The target is an ASCH domain-containing protein from Segatella.

Target sequence: MITVEDIQIKVYQLLKEKLKAVKLTGSVGYTRHDFTKEDVIILSKGSEGSSDLCAGSIVVNIHVPDIKRKKKDGSILYDINFPRLMEIRTATIEALNSYYNAEEGYNWVISHLDPATKEQDKDEHFFPVYLEIYIRHNK

Starting minibinder sequence: SEAERLYREYMRRLRRIPRGDLDAEIALEREMHRAFFRLPESRDPRERRERDRLAEELMAEFRRRRRR

Here is the predicted structure of the unmutated complex.
Amino acid sequence: MITVEDIQIKVYQLLKEKLKAVKLTGSVGYTRHDFTKEDVIILSKGSEGSSDLCAGSIVVNIHVPDIKRKKKDGSILYDINFPRLMEIRTATIEALNSYYNAEEGYNWVISHLDPATKEQDKDEHFFPVYLEIYIRHNK
Amino acid sequence: SEAERLYREYMRRLRRIPRGDLDAEIALEREMHRAFFRLPESRDPRERRERDRLAEELMAEFRRRRRR
């Protein structure tokens, strides 16, 4: 029987291959190791906020460090790197296009996109991309 | 069949979404996946394959719109 965690591994494998061309300074993974890098992180979120039909949800968080700018008075501004965030999100959406595996009895769909969010206590912003996971247990 | 009815309905609705309205396309695709998932499982393997074929054709159309 396939689980959401099995599907999370499939999402990881797909993104690791499909995002090679964007040349992340960090990696595709499940956890972050260097908060100064670009990372794409895949998390299982369970059923919170999902419909009564889905088996669970996966969130793909795209992390991009802010642009550091030094002002004339010596203070530092941290600006969102929106063009880079958009570039990686576009590639991520294309890689994660709705997926239907009739043979293994599951599918996923992007359920919604949220705006870029400032990461608390870090000089970065991230885009979440939400997946709903559907599993047929009786074939 | 109900799968054919869903296919025609969602194809029609997709064609009415203005090009570039990504949020509307995502919302419609989610609705379509749920509608196909709600279909009763037929005991006939041919009906199950046709359902899956129609769902895959719809997904291909959503992908085609995003390539522009």

All structures here, and the effects of every mutation, are computed predictions rather than measurements.

## Trial 1: E29D

Problem: Binder E29, in helix 2, hydrogen bonds to target S98 and rests against S98 and V109. Is E29D a predicted gain, loss or wash?

Solution: A large gain, and it becomes the baseline. D29 keeps the hydrogen bond and the contact with target V109 but no longer presses against S98. The shorter acid may make the same bond with less crowding.

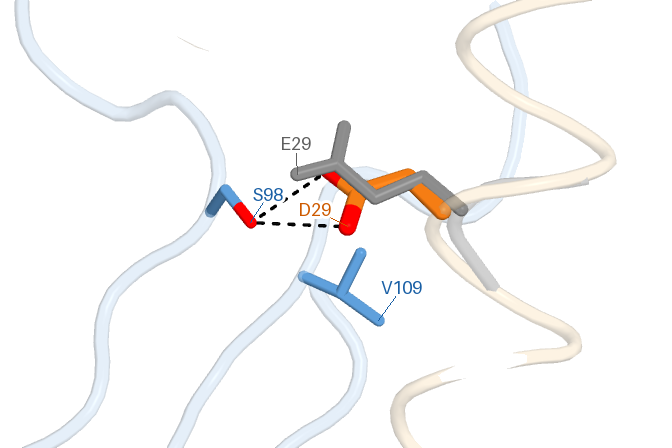
E29D beside target S98 and V109, with the old side chain gray, the new one orange and target residues blue. Each close-up shows one of several predicted models, with close polar atoms joined by dashes; only those that persist from model to model count as bonds in the text.

## Trial 2: R34H+R67F

Problem: Binder R34, in helix 2, lies against target L53 and Y134, while binder R67, in the tail, touches target E94. Does R34H+R67F push predicted affinity up or down?

Solution: Far down, so the baseline stands. H34 keeps both neighbors and hydrogen bonds to target Y134. F67 touches target I93, E94 and N97, while binder R66 loses contact with N97. Removing two positive charges, one beside an acid, may hurt, but neither mutation is tested alone.

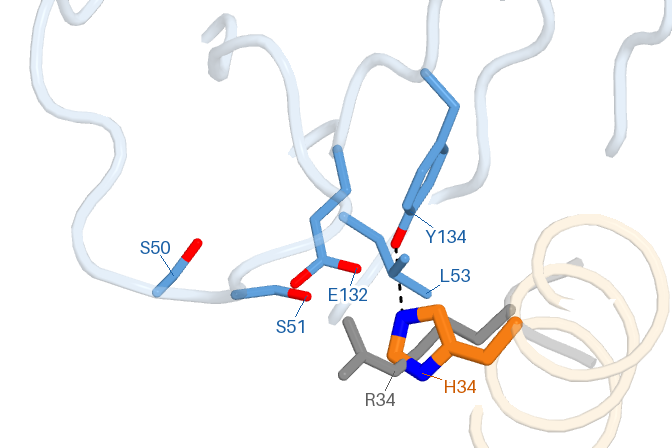
R34H near target L53, E132 and Y134.

## Trial 3: A55F

Problem: Binder A55, in helix 3, touches target Y100. Is the A55F variant predicted to bind more strongly?

Solution: No, it appears comparable and is not kept. F55 reaches target N107 as well as Y100, while binder D52 loses contact with target A102. There seems to be room for a ring, but little reward for it alone.

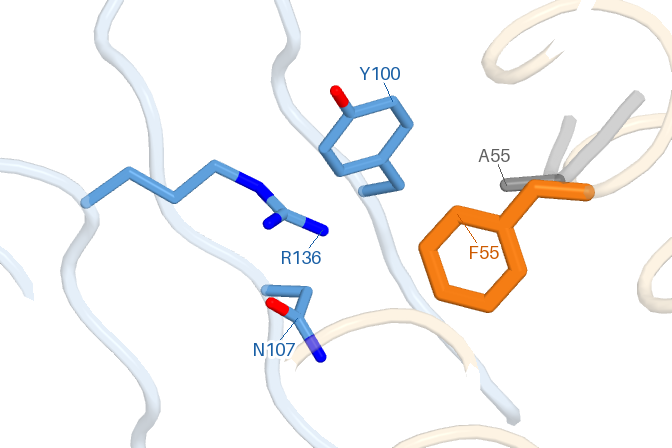
A55F with target Y100, N107 and R136.

## Trial 4: F37H+M59I

Problem: Binder F37, in helix 2, covers target L53, Y134, I135 and R136. Binder M59, in helix 3, meets target S98 and Y100. Is F37H+M59I expected to bind worse?

Solution: No, better, and both mutations join the baseline. H37 gives up target I135 and R136, keeps L53 and Y134, and hydrogen bonds to the L53 backbone. I59 adds target Y99. The gain could come from the new bond, the less flexible hydrophobic side chain, or both.

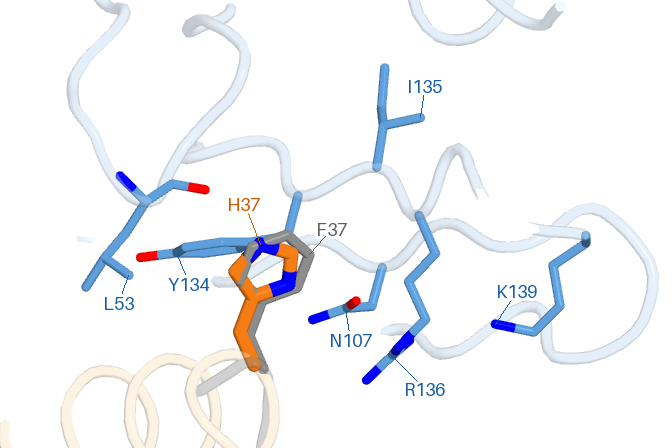
F37H among target L53, Y134, I135 and R136.

## Trial 5: R38L+R63N

Problem: Binder R38, in helix 2, touches target L53, and binder R63, in helix 3, touches target N97. A colleague expects R38L+R63N to bind more poorly than the baseline. Does the prediction agree?

Solution: No, predicted binding is comparable, and the baseline stays. L38 still meets target L53. N63 bonds to the target S98 backbone, but binder F62 and R66 lose their hydrogen bonds to target N97, so the changes may cancel.

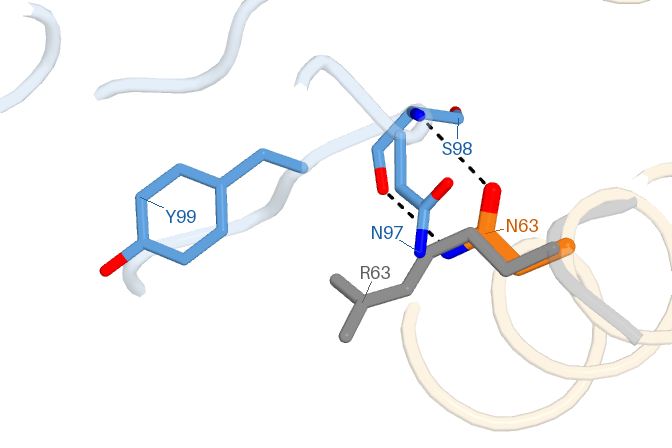
R63N beside target N97, S98 and Y99.

## Trial 6: R30H+H37M+R63Y

Problem: Binder R30, in helix 2, lies across target V109 and S111 and forms a salt bridge with E132. Binder H37 bonds to the target L53 backbone, and binder R63 touches target N97. Is R30H+H37M+R63Y a computed gain, loss or wash?

Solution: A large loss, and it is dropped. H30 lacks the salt bridge, M37 touches more of the target but cannot make the backbone bond, and Y63 stays on target N97. The lost polar links are plausible causes, though their shares are unknown.

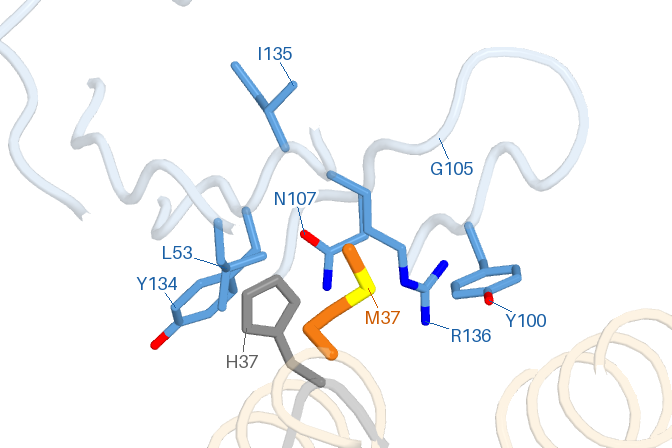
H37M among target L53, Y100, N107, Y134 and R136.

## Trial 7: D23Q

Problem: Binder D23, in helix 2, has no lasting contact with the target. Which way does D23Q move predicted affinity?

Solution: Neither way, it seems, so D23 stays. Q23 only grazes target L113, and the position is probably too peripheral for this swap to matter.

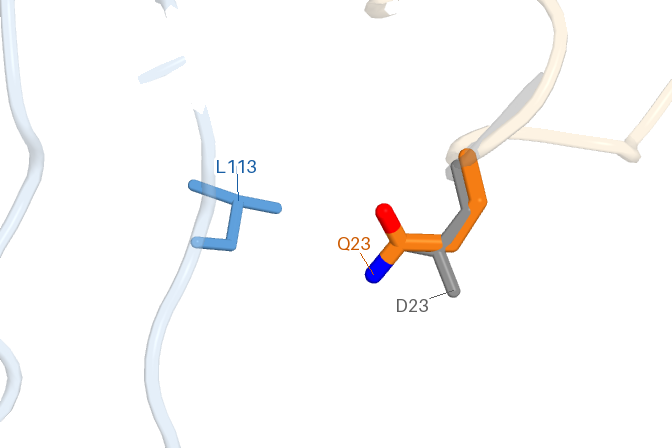
D23Q near target L113.

## Trial 8: L22A+F62Y

Problem: Binder L22, in helix 2, leans on target L113, and the backbone of binder F62, in helix 3, hydrogen bonds to target N97. Is L22A+F62Y predicted to bind more tightly?

Solution: No, it appears far weaker and is set aside. The variant cannot be placed reliably on the target, so its contacts are unknown. Alanine may be too short for the hydrophobic contact, or tyrosine's hydroxyl may disturb the binder's own packing.

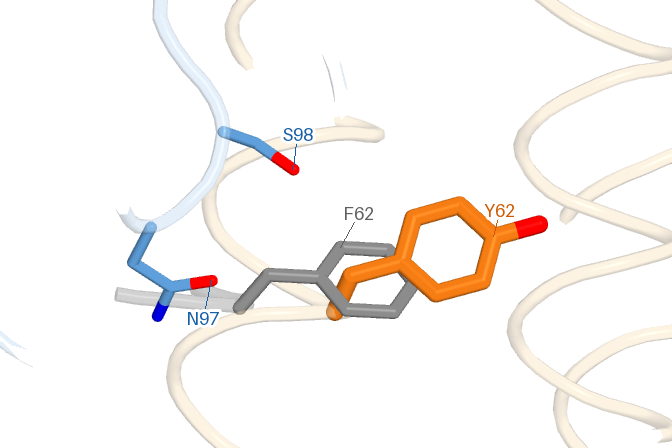
F62Y with target N97 and S98.

## Trial 9: A55R+E56D+F62W

Problem: In binder helix 3, A55 and E56 touch target Y100, and the binder's F62 backbone bonds to target N97. Is A55R+E56D+F62W expected to bind worse?

Solution: Yes, far worse, and the baseline holds. No dependable binding arrangement emerges, so contacts cannot explain the result. A new charge beside target Y100, aspartate's poor fit in helices and tryptophan's bulk are all possible causes.

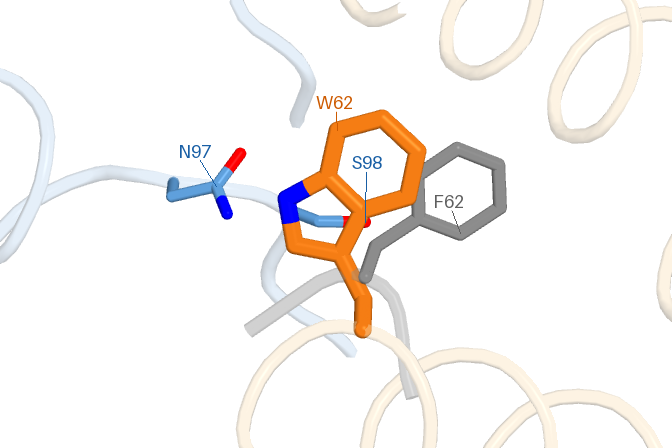
F62W near target N97 and S98, with the variant overlaid on the baseline's pose.

## Trial 10: E56Y

Problem: Binder E56 rests on target Y100. A colleague thinks E56Y lowers predicted affinity. Is that so?

Solution: No, predicted binding is comparable, and E56 stays for now. Y56 touches target Y100 and A102 and hydrogen bonds to the A102 backbone. That bond may do little more than replace one to water.

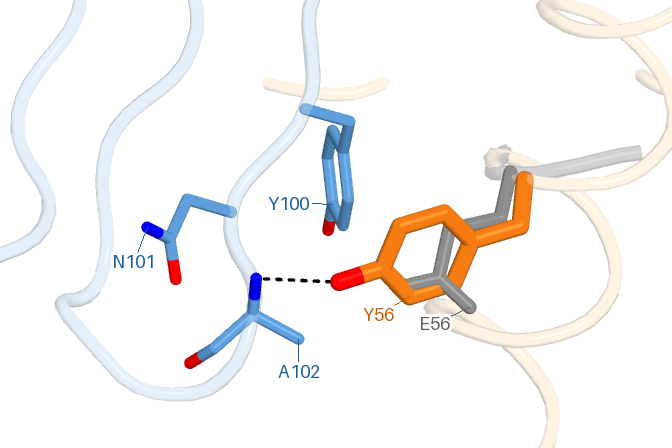
E56Y beside target Y100, N101 and A102.

## Trial 11: I59H

Problem: Binder I59 sits against target S98, Y99 and Y100. What is the prediction for I59H: gain, loss or wash?

Solution: A large loss, so I59 stays. H59 has the same neighbors, so contacts alone do not explain it. Since methionine and isoleucine both fit here, burying a polar ring against this largely aromatic patch is a likely cost.

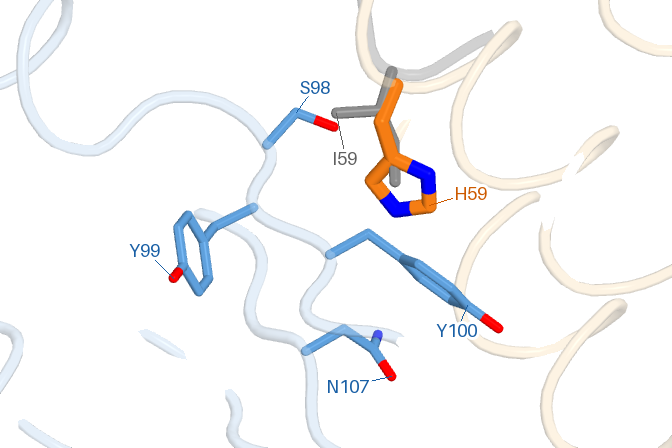
I59H with target S98, Y99, Y100 and N107.

## Trial 12: H33F+R66H

Problem: Binder H33, in helix 2, hydrogen bonds to target S98 and N107 and touches V109. Binder R66, in helix 3, bonds to target N97. Does H33F+R66H send modelled affinity up or down?

Solution: Sharply down, and neither is kept. H66 preserves the bond to target N97. F33 contacts target S98, Y100, N107 and V109 but makes neither hydrogen bond. Stranding those polar partners is the likelier cause, although H33F is not isolated.

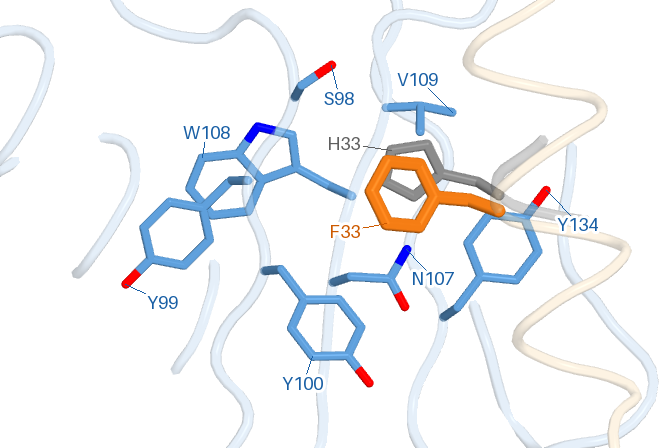
H33F among target S98, Y100, N107 and V109.

## Trial 13: H33F+R34I+F36Y

Problem: Binder H33 bonds to target S98 and N107, and binder R34 lies on target L53 and Y134. Binder F36, also in helix 2, makes no consistent contact. Is H33F+R34I+F36Y predicted to bind more strongly?

Solution: No, it appears far weaker and is discarded. Its position on the target is too uncertain to read contacts from. A second large loss involving H33F suggests that the histidine matters, but the other mutations may contribute.

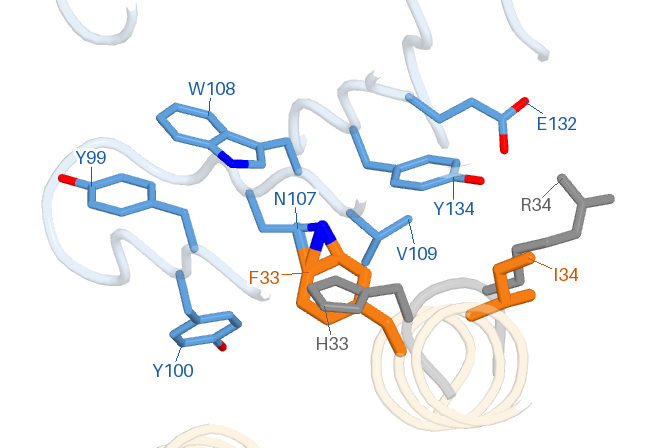
H33F+R34I near target N107, V109, E132 and Y134.

## Trial 14: R63Q+R68Q

Problem: Binder R63 touches target N97, while R68, at the binder's very end, has no regular target partner. Is R63Q+R68Q expected to bind worse?

Solution: No, about equally, and the baseline is unchanged. Q63 trades contact with target N97 for a bond to the S98 backbone, plausibly an even exchange. Q68 remains unengaged.

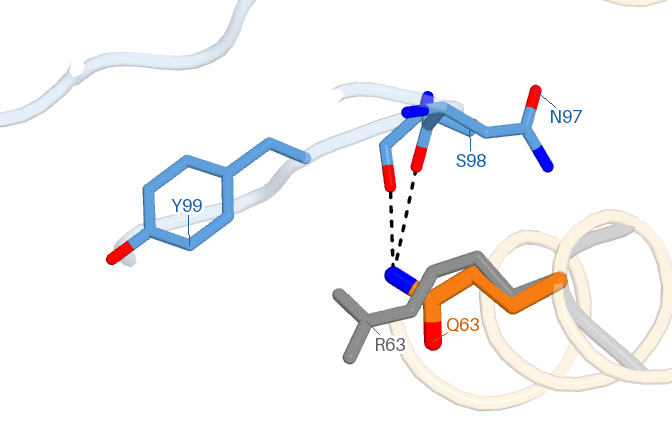
R63Q beside target N97, S98 and Y99.

## Trial 15: A55Y

Problem: Binder A55 offers only a methyl group to target Y100. A colleague suspects that A55Y weakens predicted binding. Do you agree?

Solution: Predicted binding is comparable, and the mutation is not adopted. Y55 rests on target Y100 and hydrogen bonds to N107, but binder E56 loses contact with Y100, perhaps offsetting any benefit.

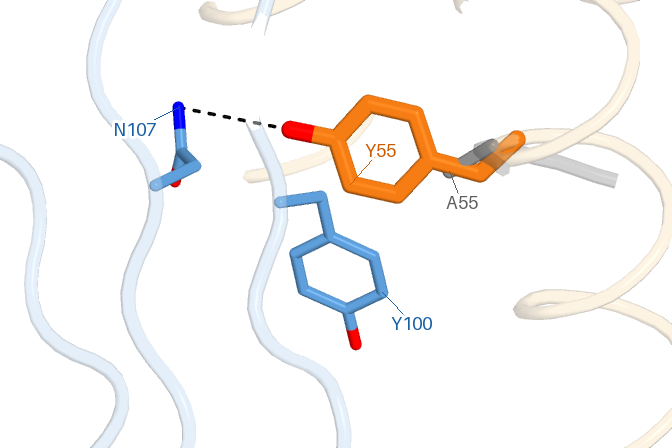
A55Y with target Y100 and N107.

## Trial 16: E41D+A55F+E56Y

Problem: Binder E41, in the loop between helices 2 and 3, only brushes target R136 and N138. Binder A55 and E56 touch target Y100. Is E41D+A55F+E56Y a predicted gain, loss or wash?

Solution: A gain, and all three enter the baseline. D41 forms a salt bridge with target R136, which also bonds to the backbones of binder F36, H37 and L39. F55 meets target Y100 and N107, while Y56 meets target Y100 and bonds to the A102 backbone. A55F and E56Y each change little alone, so D41 may be securing the loop, or the rings may cooperate. E41D is never tested singly.

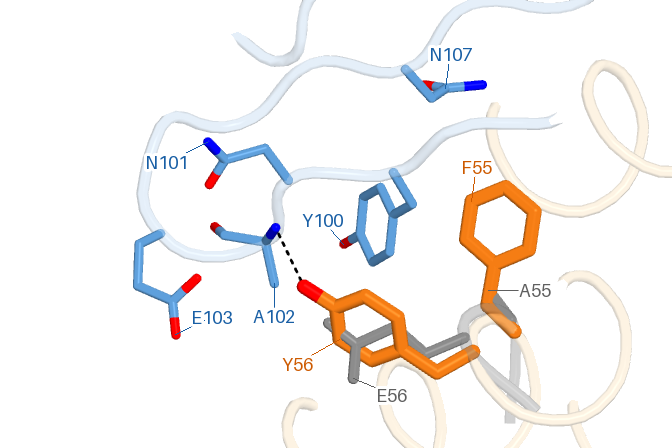
A55F+E56Y around target Y100, A102 and N107.

## Trial 17: R63K

Problem: Binder R63 now touches target N97 and hydrogen bonds to the N97 and S98 backbones. Does R63K raise or lower predicted affinity?

Solution: Neither, it seems, so R63 stays. K63 still touches target N97 but loses both bonds, suggesting that they contribute little.

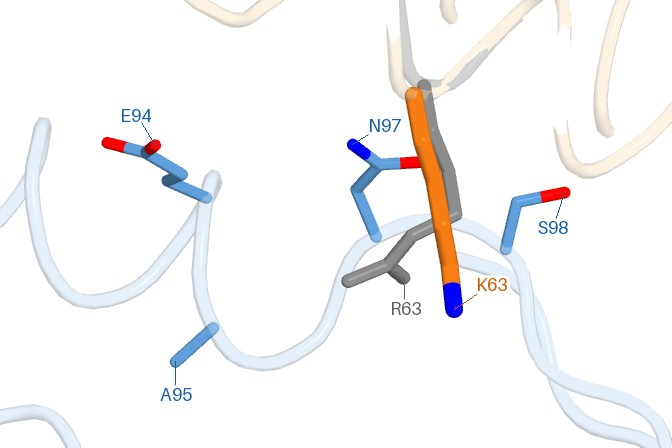
R63K near target E94, A95, N97 and S98.

## What the predictions favor

The best design carries E29D+F37H+E41D+A55F+E56Y+I59 in place of M59, and is predicted to bind far more strongly than the start.

Final sequence: SEAERLYREYMRRLRRIPRGDLDAEIALDREMHRAFHRLPDSRDPRERRERDRLFYELIAEFRRRRRR

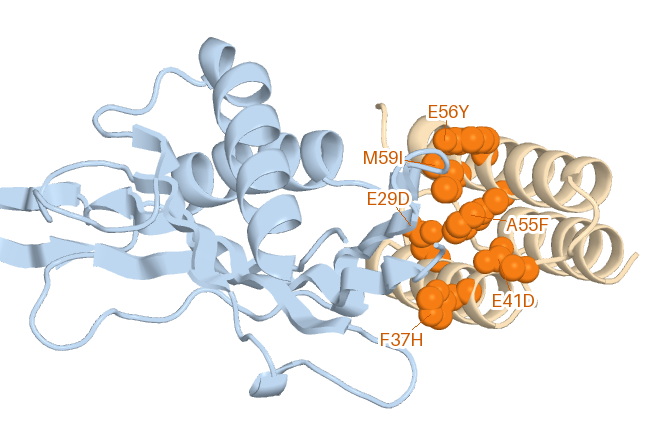
The final complex, with the target pale blue, the binder pale orange and side chains that differ from the start as orange spheres.

Along binder helix 2, the predictions favor well-placed polar groups. The clearest preference is for a short acid at 29, bonding to target S98. Evidence from combined mutations supports histidine at 33 for target S98 and N107, histidine at 37 for the target L53 backbone, arginine at 30 for target E132, and arginine at 34 against target L53 and Y134. Binder L22 and I26 supply hydrophobic cover for target L113, though neither is probed alone.

In binder helix 3, they favor a nonpolar side chain at 59. Aromatic rings at 55 and 56, around target Y100, accompany a gain only when combined with aspartate at binder 41, facing target R136. Binder positions 23, 38, 63 and 68 appear tolerant of the swaps in the neutral trials.

The predictions argue against histidine at binder 59 and, less directly, against trading the hydrogen bonds at 33 or 37 for hydrophobic bulk, or shrinking 22 while enlarging 62. An added contact or hydrogen bond alone often leaves predicted binding unchanged.